# Editing an antibody Fv against a Terasakiella HPt domain-containing protein

The target was an HPt domain-containing protein from Terasakiella.

Target sequence: MTDQSEMLEKLKLLRERFTQRLKDTHTEISTWSGNSHITALIEICHKLAGTAGTYGYGELSVEMKTLELQLIDIKDQDLTDEQALTLYKKAEETIKNALK

Starting heavy (HC) and light (LC) chains, each numbered sequentially: VH: QVQLVQSGAEVKKPGASVKVSCKGSGYNFTSHAIHWVRQAPGQRLEWIGEINPKSGKTRYNQKFKGRVTLTVDISASTAYMELSSLRSEDTAVYYCARLQGFVPDDDIWGQGTLVTVSS VL: DVVMTQSPLSLPVTPGEPASISCRSSQSLSSRYLLNTLNWYLQKPGQSPQLLIYGVSDRFSGVPDRFSGSGSGTDFTLKISRVEAEDVGVYYCMQANLRLVTFGQGTKVEIK

This is the structural model for those sequences.
Amino acid sequence: MTDQSEMLEKLKLLRERFTQRLKDTHTEISTWSGNSHITALIEICHKLAGTAGTYGYGELSVEMKTLELQLIDIKDQDLTDEQALTLYKKAEETIKNALK
Amino acid sequence: QVQLVQSGAEVKKPGASVKVSCKGSGYNFTSHAIHWVRQAPGQRLEWIGEINPKSGKTRYNQKFKGRVTLTVDISASTAYMELSSLRSEDTAVYYCARLQGFVPDDDIWGQGTLVTVSS
Amino acid sequence: DVVMTQSPLSLPVTPGEPASISCRSSQSLSSRYLLNTLNWYLQKPGQSPQLLIYGVSDRFSGVPDRFSGSGSGTDFTLKISRVEAEDVGVYYCMQANLRLVTFGQGTKVEIK
């Protein structure tokens, strides 16, 4: 393989690993119930916003940054379990749409 | 089936207080906020406030400036609205509700409680 | 505070004809509603309000597809593609966020 061909293969593998991380993250969020996961959700959004663009998920990176900022604005509000579930499901759907 | 059932009609004099109950059934009572909304005769719907049954924390419409108190009894799956220093303008039907706000879910309203304030 | 203004306030209709109700907010409602929403309710005579549309355009369970919602920013519309006799009552738009809930004045829809 040429040096350029080896670089392209390495980039494909790194993207495939990131795609698997997205699937795993979606699965993790899908198990959440109650109102105790908002801080963990903020951290997930922060990390994805910072890394997704590197692996060709630029739209996801923007969407995760938007969601992160919105979650920070409300993190100290007293949320019902239903309100928290709404936020978890918005993050799930965002990740799911990126995987299509 | 999910239901909110309210206490019966009340007739009060100006300056009195009224306490309306709202019993929830058919769902986990602590999972959703309970909102209170009133409607004076011929007038629009007016939000009074909400309570998170799990935490007991409340949020109020500033118009009621400390005249309203929302509480819950989790063991009875019942929310309460108490409105004090009643005026004739407080004559209205008072509703409790789970309002649809964010996720597709059951939007459910109680049947309403008529509170009449007259001298 | 957010003020919701509906027009018209009275809307006589002929069955089978379309109808349209406008709702304007005093503050922009972002199209990215994290915990903010714009809903439409119908209150039939003698009944509690019932939800028609939530999230600007999503029909609530069991609501016929002749009802549709649209809009963004400050301007929102409920449309009934073909009015039926059972559609009479007062229609309310509602804005909700974590701070407050605000209803419009109502639009009375009646058969002429």

All structures and binding changes described here were computed, and none was checked by experiment.

## HC N52T and LC L98M

The first mutant replaced HC N52, which hydrogen-bonded to target D78 and lay against T80, and LC L98, which rested on target I74 and L79. Predicted binding was greatly reduced, and the starting design remained the parent sequence. The complex could not be modelled reliably. Threonine may have been too short to replace the amide's hydrogen bond, but the effects of the two edits could not be separated.

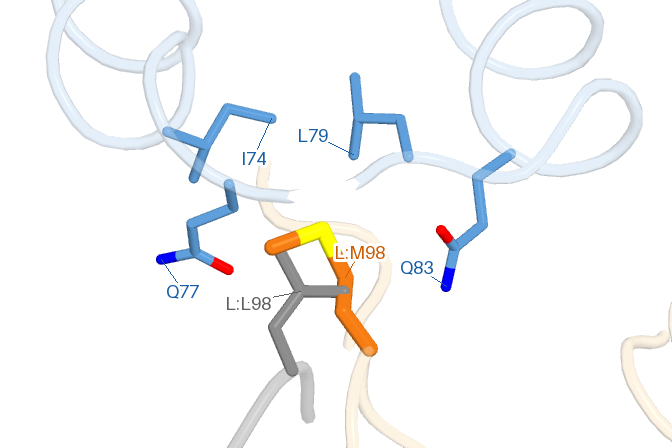
LC L98M near target I74, Q77, L79 and Q83, with the old side chain gray, the new one orange and target residues blue. In every panel, a dashed line is a polar contact in that particular model; the text goes by what most predictions agree on, which may be fewer bonds.

## HC D106N

HC D106, in CDR-H3, had no consistent contact with the target. Changing it to asparagine was predicted to strengthen binding, and the edit entered the parent sequence. The new amide grazed target E82. Removing a negative charge beside this glutamate probably relieved repulsion while preserving side-chain size.

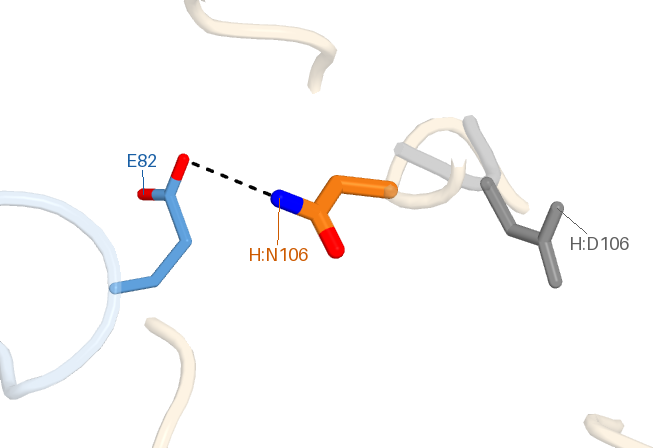
HC D106N beside target E82.

## HC S31N and LC R32Q

HC S31 shared a backbone-to-backbone hydrogen bond with target E82, and LC R32 made a backbone hydrogen bond to target Q70. Together, the edits were predicted to weaken binding, and both were dropped. HC N31 kept its bond and added packing against target D81, but LC Q32 lost steady contact. The loss in CDR-L1 may have outweighed the gain.

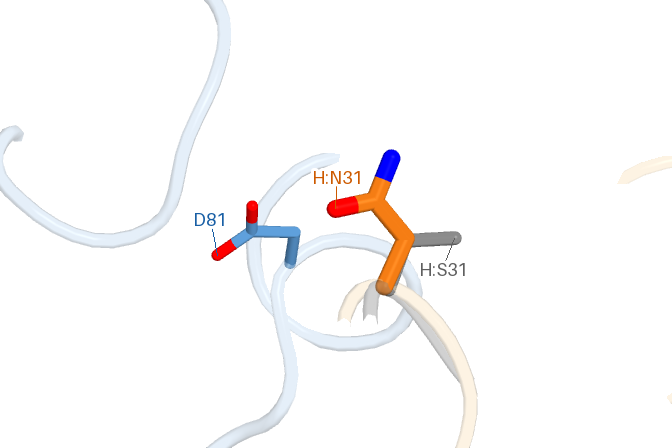
HC S31N beside target D81.

## HC H32N

In CDR-H1, HC H32 lay against target E82. With asparagine there, predicted binding was essentially unchanged, and the parent sequence kept histidine. HC N32 still met E82, while LC L34 gained contact with target I74. A smaller polar group apparently served about as well as the ring.

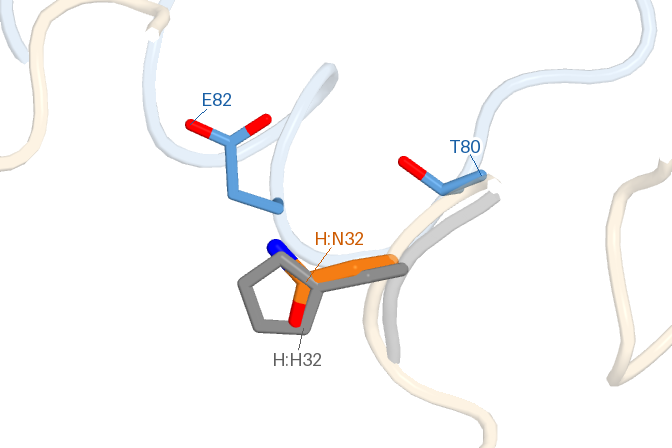
HC H32N with target T80 and E82.

## HC A33T and HC G101H

This mutant enlarged HC A33, which brushed target T80, and HC G101, which brushed target E82. The pair was predicted to be damaging and was not retained. HC T33 made only glancing contact with target T80 and Q83, and HC H101 found no steady partner. The added bulk, or the loss of glycine's flexibility, may have strained the loops.

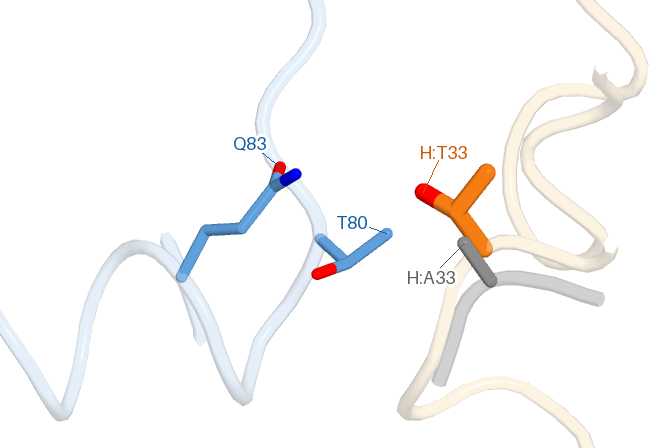
HC A33T with target T80 and Q83.

## HC A33P and HC N106Y

HC A33 and HC N106 lightly touched target T80 and E82, respectively. Substituting proline and tyrosine was predicted to diminish binding sharply, so the parent sequence stood. No dependable binding arrangement emerged. Proline restricts the backbone and tyrosine needs much more room than asparagine, so either could have been disruptive.

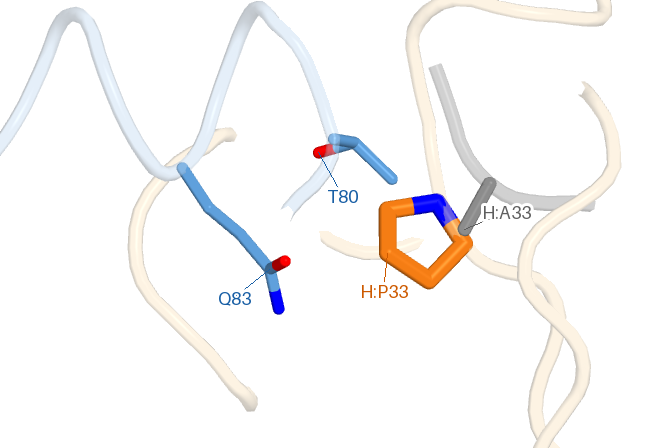
HC A33P with target T80 and Q83.

## HC K57N

HC K57, in CDR-H2, rested against target D78. Predicted binding was reduced by the change to asparagine, and lysine was kept. HC N57 still contacted D78, but LC L35 lost its packing against target L87. A positive charge probably complemented the aspartate better than a neutral amide did.

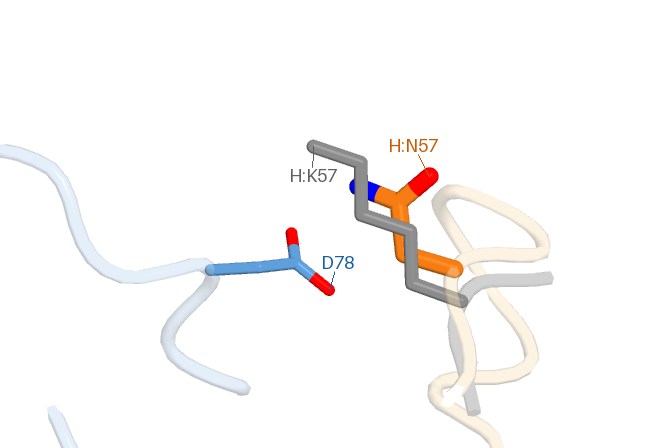
HC K57N beside target D78.

## HC F102H and LC L35V

Both edited residues faced a target helix, HC F102 at T86 and LC L35 at Q83, T86 and L87. The combination was predicted to weaken binding and was set aside. HC H102 maintained contact with target T86, whereas LC V35 scarcely reached L87. Valine's shorter reach was a plausible cause, although it was not tested alone.

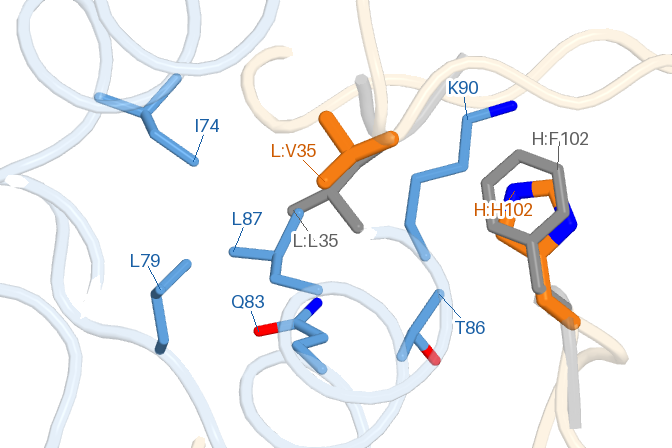
HC F102H and LC L35V among target I74, L79, Q83, T86, L87 and K90.

## HC A33D and LC S31H

HC A33 lay just within reach of target T80, while LC S31 had no regular partner on the target. With aspartate and histidine in their places, predicted binding was severely reduced, and neither edit was kept. The model was too uncertain to assign contacts. An acid at HC 33 may have been unwelcome near target D78, D81 and E82.

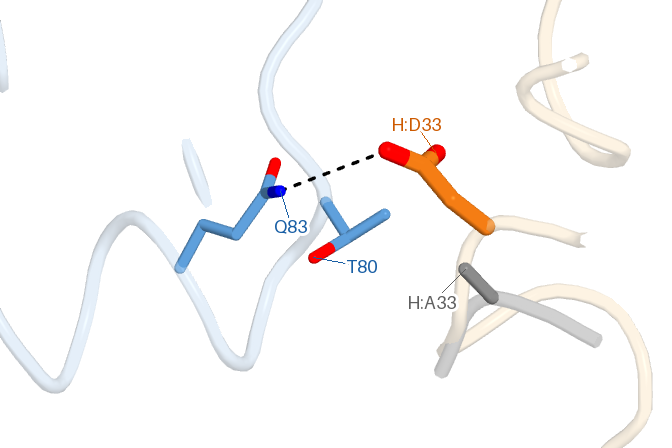
HC A33D with target T80 and Q83.

## HC A33E and HC S55K

Here glutamate replaced HC A33, beside target T80, and lysine replaced HC S55, which hydrogen-bonded to target D78. These edits were predicted to be highly damaging and were discarded. The antibody could not be placed with confidence. Crowding or repulsion at HC 33 and loss of the short serine's hydrogen bond were all possible causes.

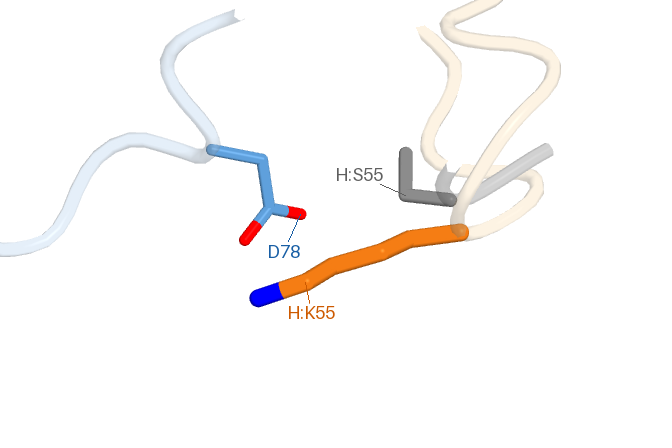
HC S55K beside target D78.

## HC F102E and LC Y33Q

Two aromatic residues became polar ones: HC F102, which lay against target T86, and LC Y33, which skimmed target Q70. The pair was predicted to boost binding, and both edits joined the parent sequence. The new residues preserved those contacts, while HC V103 gained packing against target T86 and LC L34 against target I74. Removing one or both rings may have let neighbouring side chains settle closer.

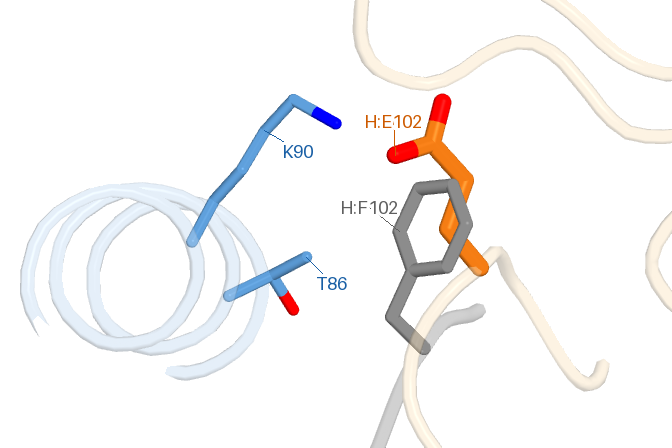
HC F102E with target T86 and K90.

## HC E102N

The newly installed HC E102, in contact with target T86, was changed to asparagine. This edit was predicted to be tolerated, with no clear gain, so glutamate stayed. HC N102 made no lasting contact, suggesting that neither the glutamate's charge nor its packing was essential to the preceding improvement.

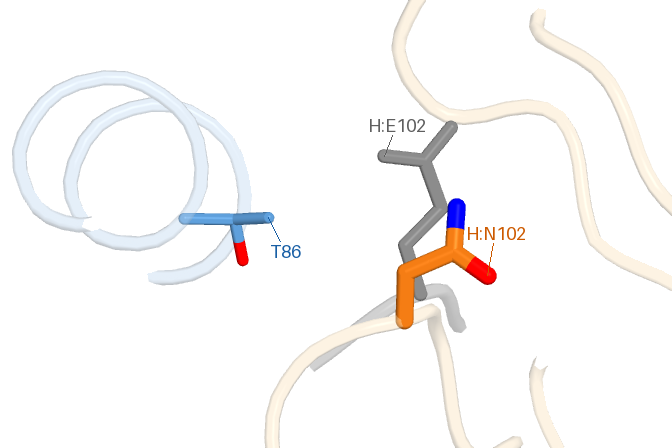
HC E102N beside target T86.

## HC H32N and HC T58P

Asparagine again replaced HC H32, against target E82, this time alongside proline at HC T58, a CDR-H2 residue without steady target contact. Predicted binding was improved, and both edits were carried forward. HC N32 still lay against E82, and HC P58 had no stable partner, so the contacts did not explain the gain. Since HC H32N alone had been neutral in an earlier parent sequence, proline may have helped by stiffening its loop, though a joint effect remained possible.

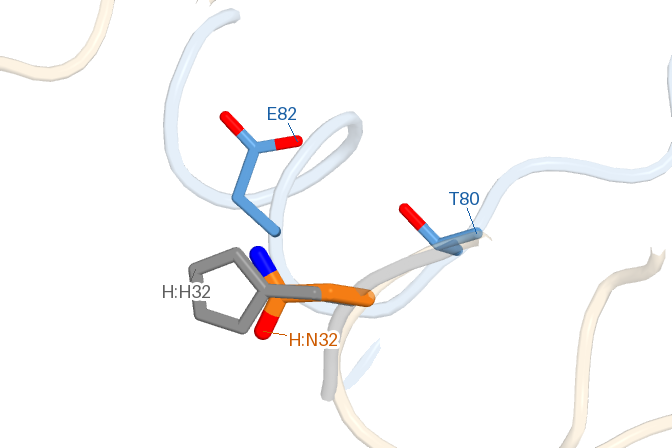
HC H32N with target T80 and E82.

## HC N106G and LC L34Q

By now HC N106 hydrogen-bonded to target E82, and LC L34 nestled among target L67, Q70, L71, I74, L87 and K90. Editing both was predicted to weaken binding greatly, and the mutant was rejected. HC G106 lost contact, and LC Q34 only grazed target Q70 and K90. The antibody shifted, gaining some packing elsewhere but losing hydrogen bonds from HC K54 to target N35 and from LC R32 to target Q70. Polar glutamine probably suited the largely hydrophobic patch poorly, and glycine offered no side chain to bond with E82.

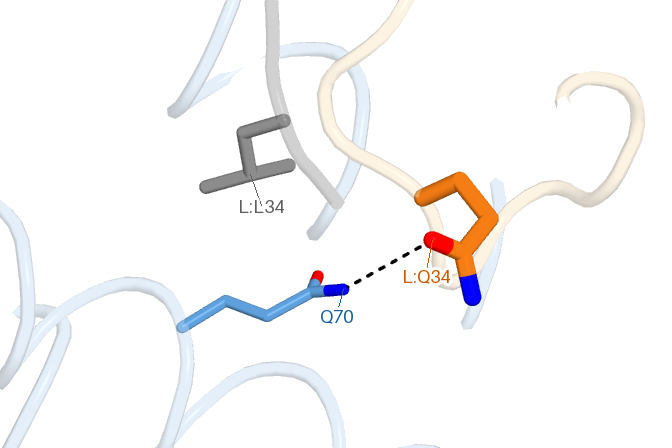
LC L34Q near target Q70, with the old binder superimposed on the new pose.

## HC S31R

HC S31 engaged target E82 through a hydrogen bond between their backbones. Arginine at this position was predicted to diminish binding steeply, and serine was retained. No trustworthy model of the new contacts was obtained. Asparagine had preserved the bond earlier, so the much longer arginine may have prevented the close approach it required, despite a charge that complemented nearby acids.

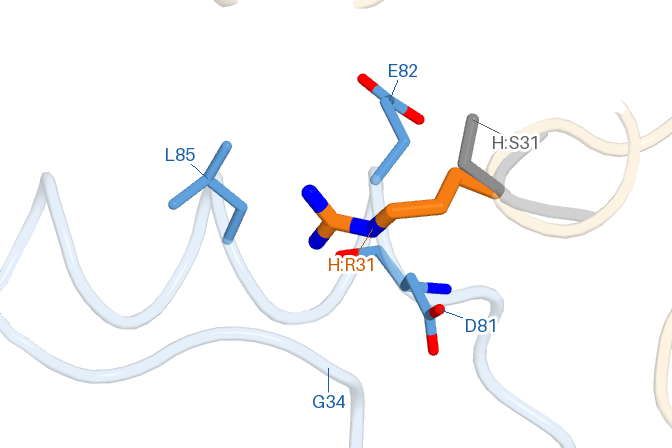
HC S31R overlaid on the earlier design's pose, with target G34, D81, E82 and L85.

## HC K54Y

In CDR-H2, HC K54 lay against target D81, formed a salt bridge with it and hydrogen-bonded to target N35. The edit to tyrosine was predicted to be very damaging and was not adopted. HC Y54 held no steady contact, and HC N52 lost a hydrogen bond to the backbone of target L79. Lysine's flexible, charged side chain appeared to anchor this loop in a way that a neutral ring could not.

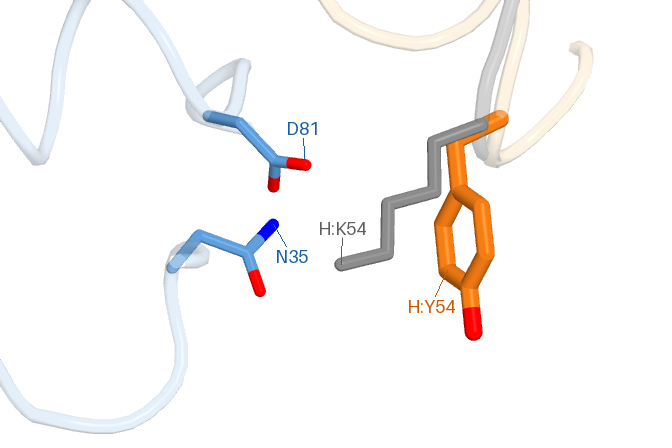
HC K54Y with target N35 and D81.

## HC N52V and LC L34H

HC N52 hydrogen-bonded to target D78 and the L79 backbone, while LC L34 covered the hydrophobic patch around target L71 and L87. Predicted binding was greatly reduced in this mutant, leaving the parent sequence in place. Its position on the target was unresolved. Valine cannot form side-chain hydrogen bonds and histidine is more polar than leucine, so either site may have suffered.

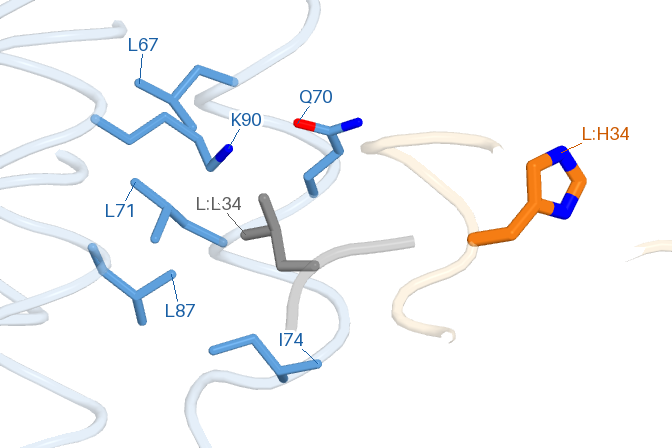
LC L34H overlaid on the earlier design's pose, with target L67, Q70, L71, I74, L87 and K90.

## LC L34V and LC L98R

LC L34 occupied that same patch, and LC L98, in CDR-L3, lay against target I74, Q77 and L79. The two edits were predicted to diminish binding and were not kept. LC V34 no longer reached target L67 or L71. LC R98 gained a salt bridge to target D73 and a hydrogen bond to its backbone but left L79, and HC K54 lost packing against target D81. The new polar bonds apparently failed to repay the lost packing.

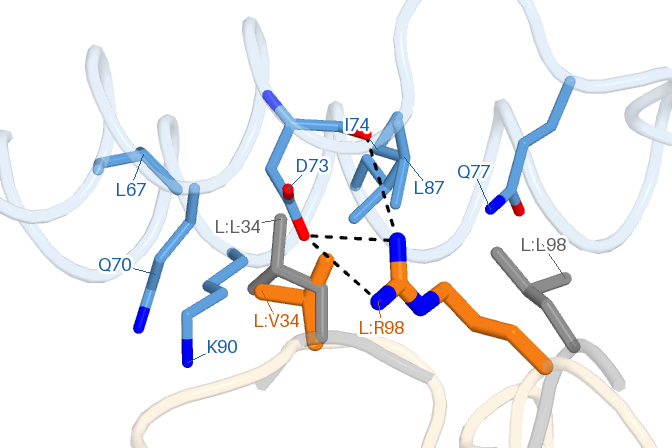
LC L34V and LC L98R among target L67, Q70, D73, I74, Q77, L87 and K90.

## The resulting sequence

The best design carried HC H32N, T58P, F102E and D106N, together with LC Y33Q. Its predicted binding was greatly improved over the start, and its interface was modelled with moderate confidence.

Final sequence: VH: QVQLVQSGAEVKKPGASVKVSCKGSGYNFTSNAIHWVRQAPGQRLEWIGEINPKSGKPRYNQKFKGRVTLTVDISASTAYMELSSLRSEDTAVYYCARLQGEVPDNDIWGQGTLVTVSS VL: DVVMTQSPLSLPVTPGEPASISCRSSQSLSSRQLLNTLNWYLQKPGQSPQLLIYGVSDRFSGVPDRFSGSGSGTDFTLKISRVEAEDVGVYYCMQANLRLVTFGQGTKVEIK

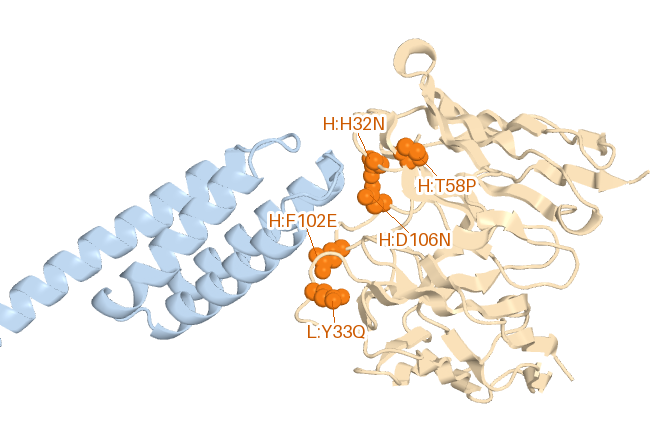
The final complex, with the target pale blue, the binder pale orange and side chains that differ from the start as orange spheres.

## What the predictions favored

Around the target's acidic stretch from D78 to E82, the predictions favored positive or neutral polar partners. Single edits supported lysine at HC 54 for target D81, lysine at HC 57 for target D78, asparagine over aspartate at HC 106, and serine over arginine at HC 31. HC N52 and S55 supplied hydrogen bonds to target D78, although they were edited only in double mutants.

On the target surface formed by L67, L71, I74, L79 and L87, the models favored leucines at LC 34, 35 and 98, again on evidence from paired edits. HC V103 added packing against target E82 and T86, and LC R32 held its backbone bond to target Q70. HC 32 accepted histidine or asparagine, and HC 102 glutamate or asparagine, even though the glutamate formed a salt bridge with target K90 in the final model.

The predictions argued against removing the HC 54 and 57 lysines, placing an acid beside target E82, or making the LC leucines shorter or more polar. Alanine also appeared safest at HC 33, since every mutant that replaced it, always alongside another edit, had reduced predicted binding.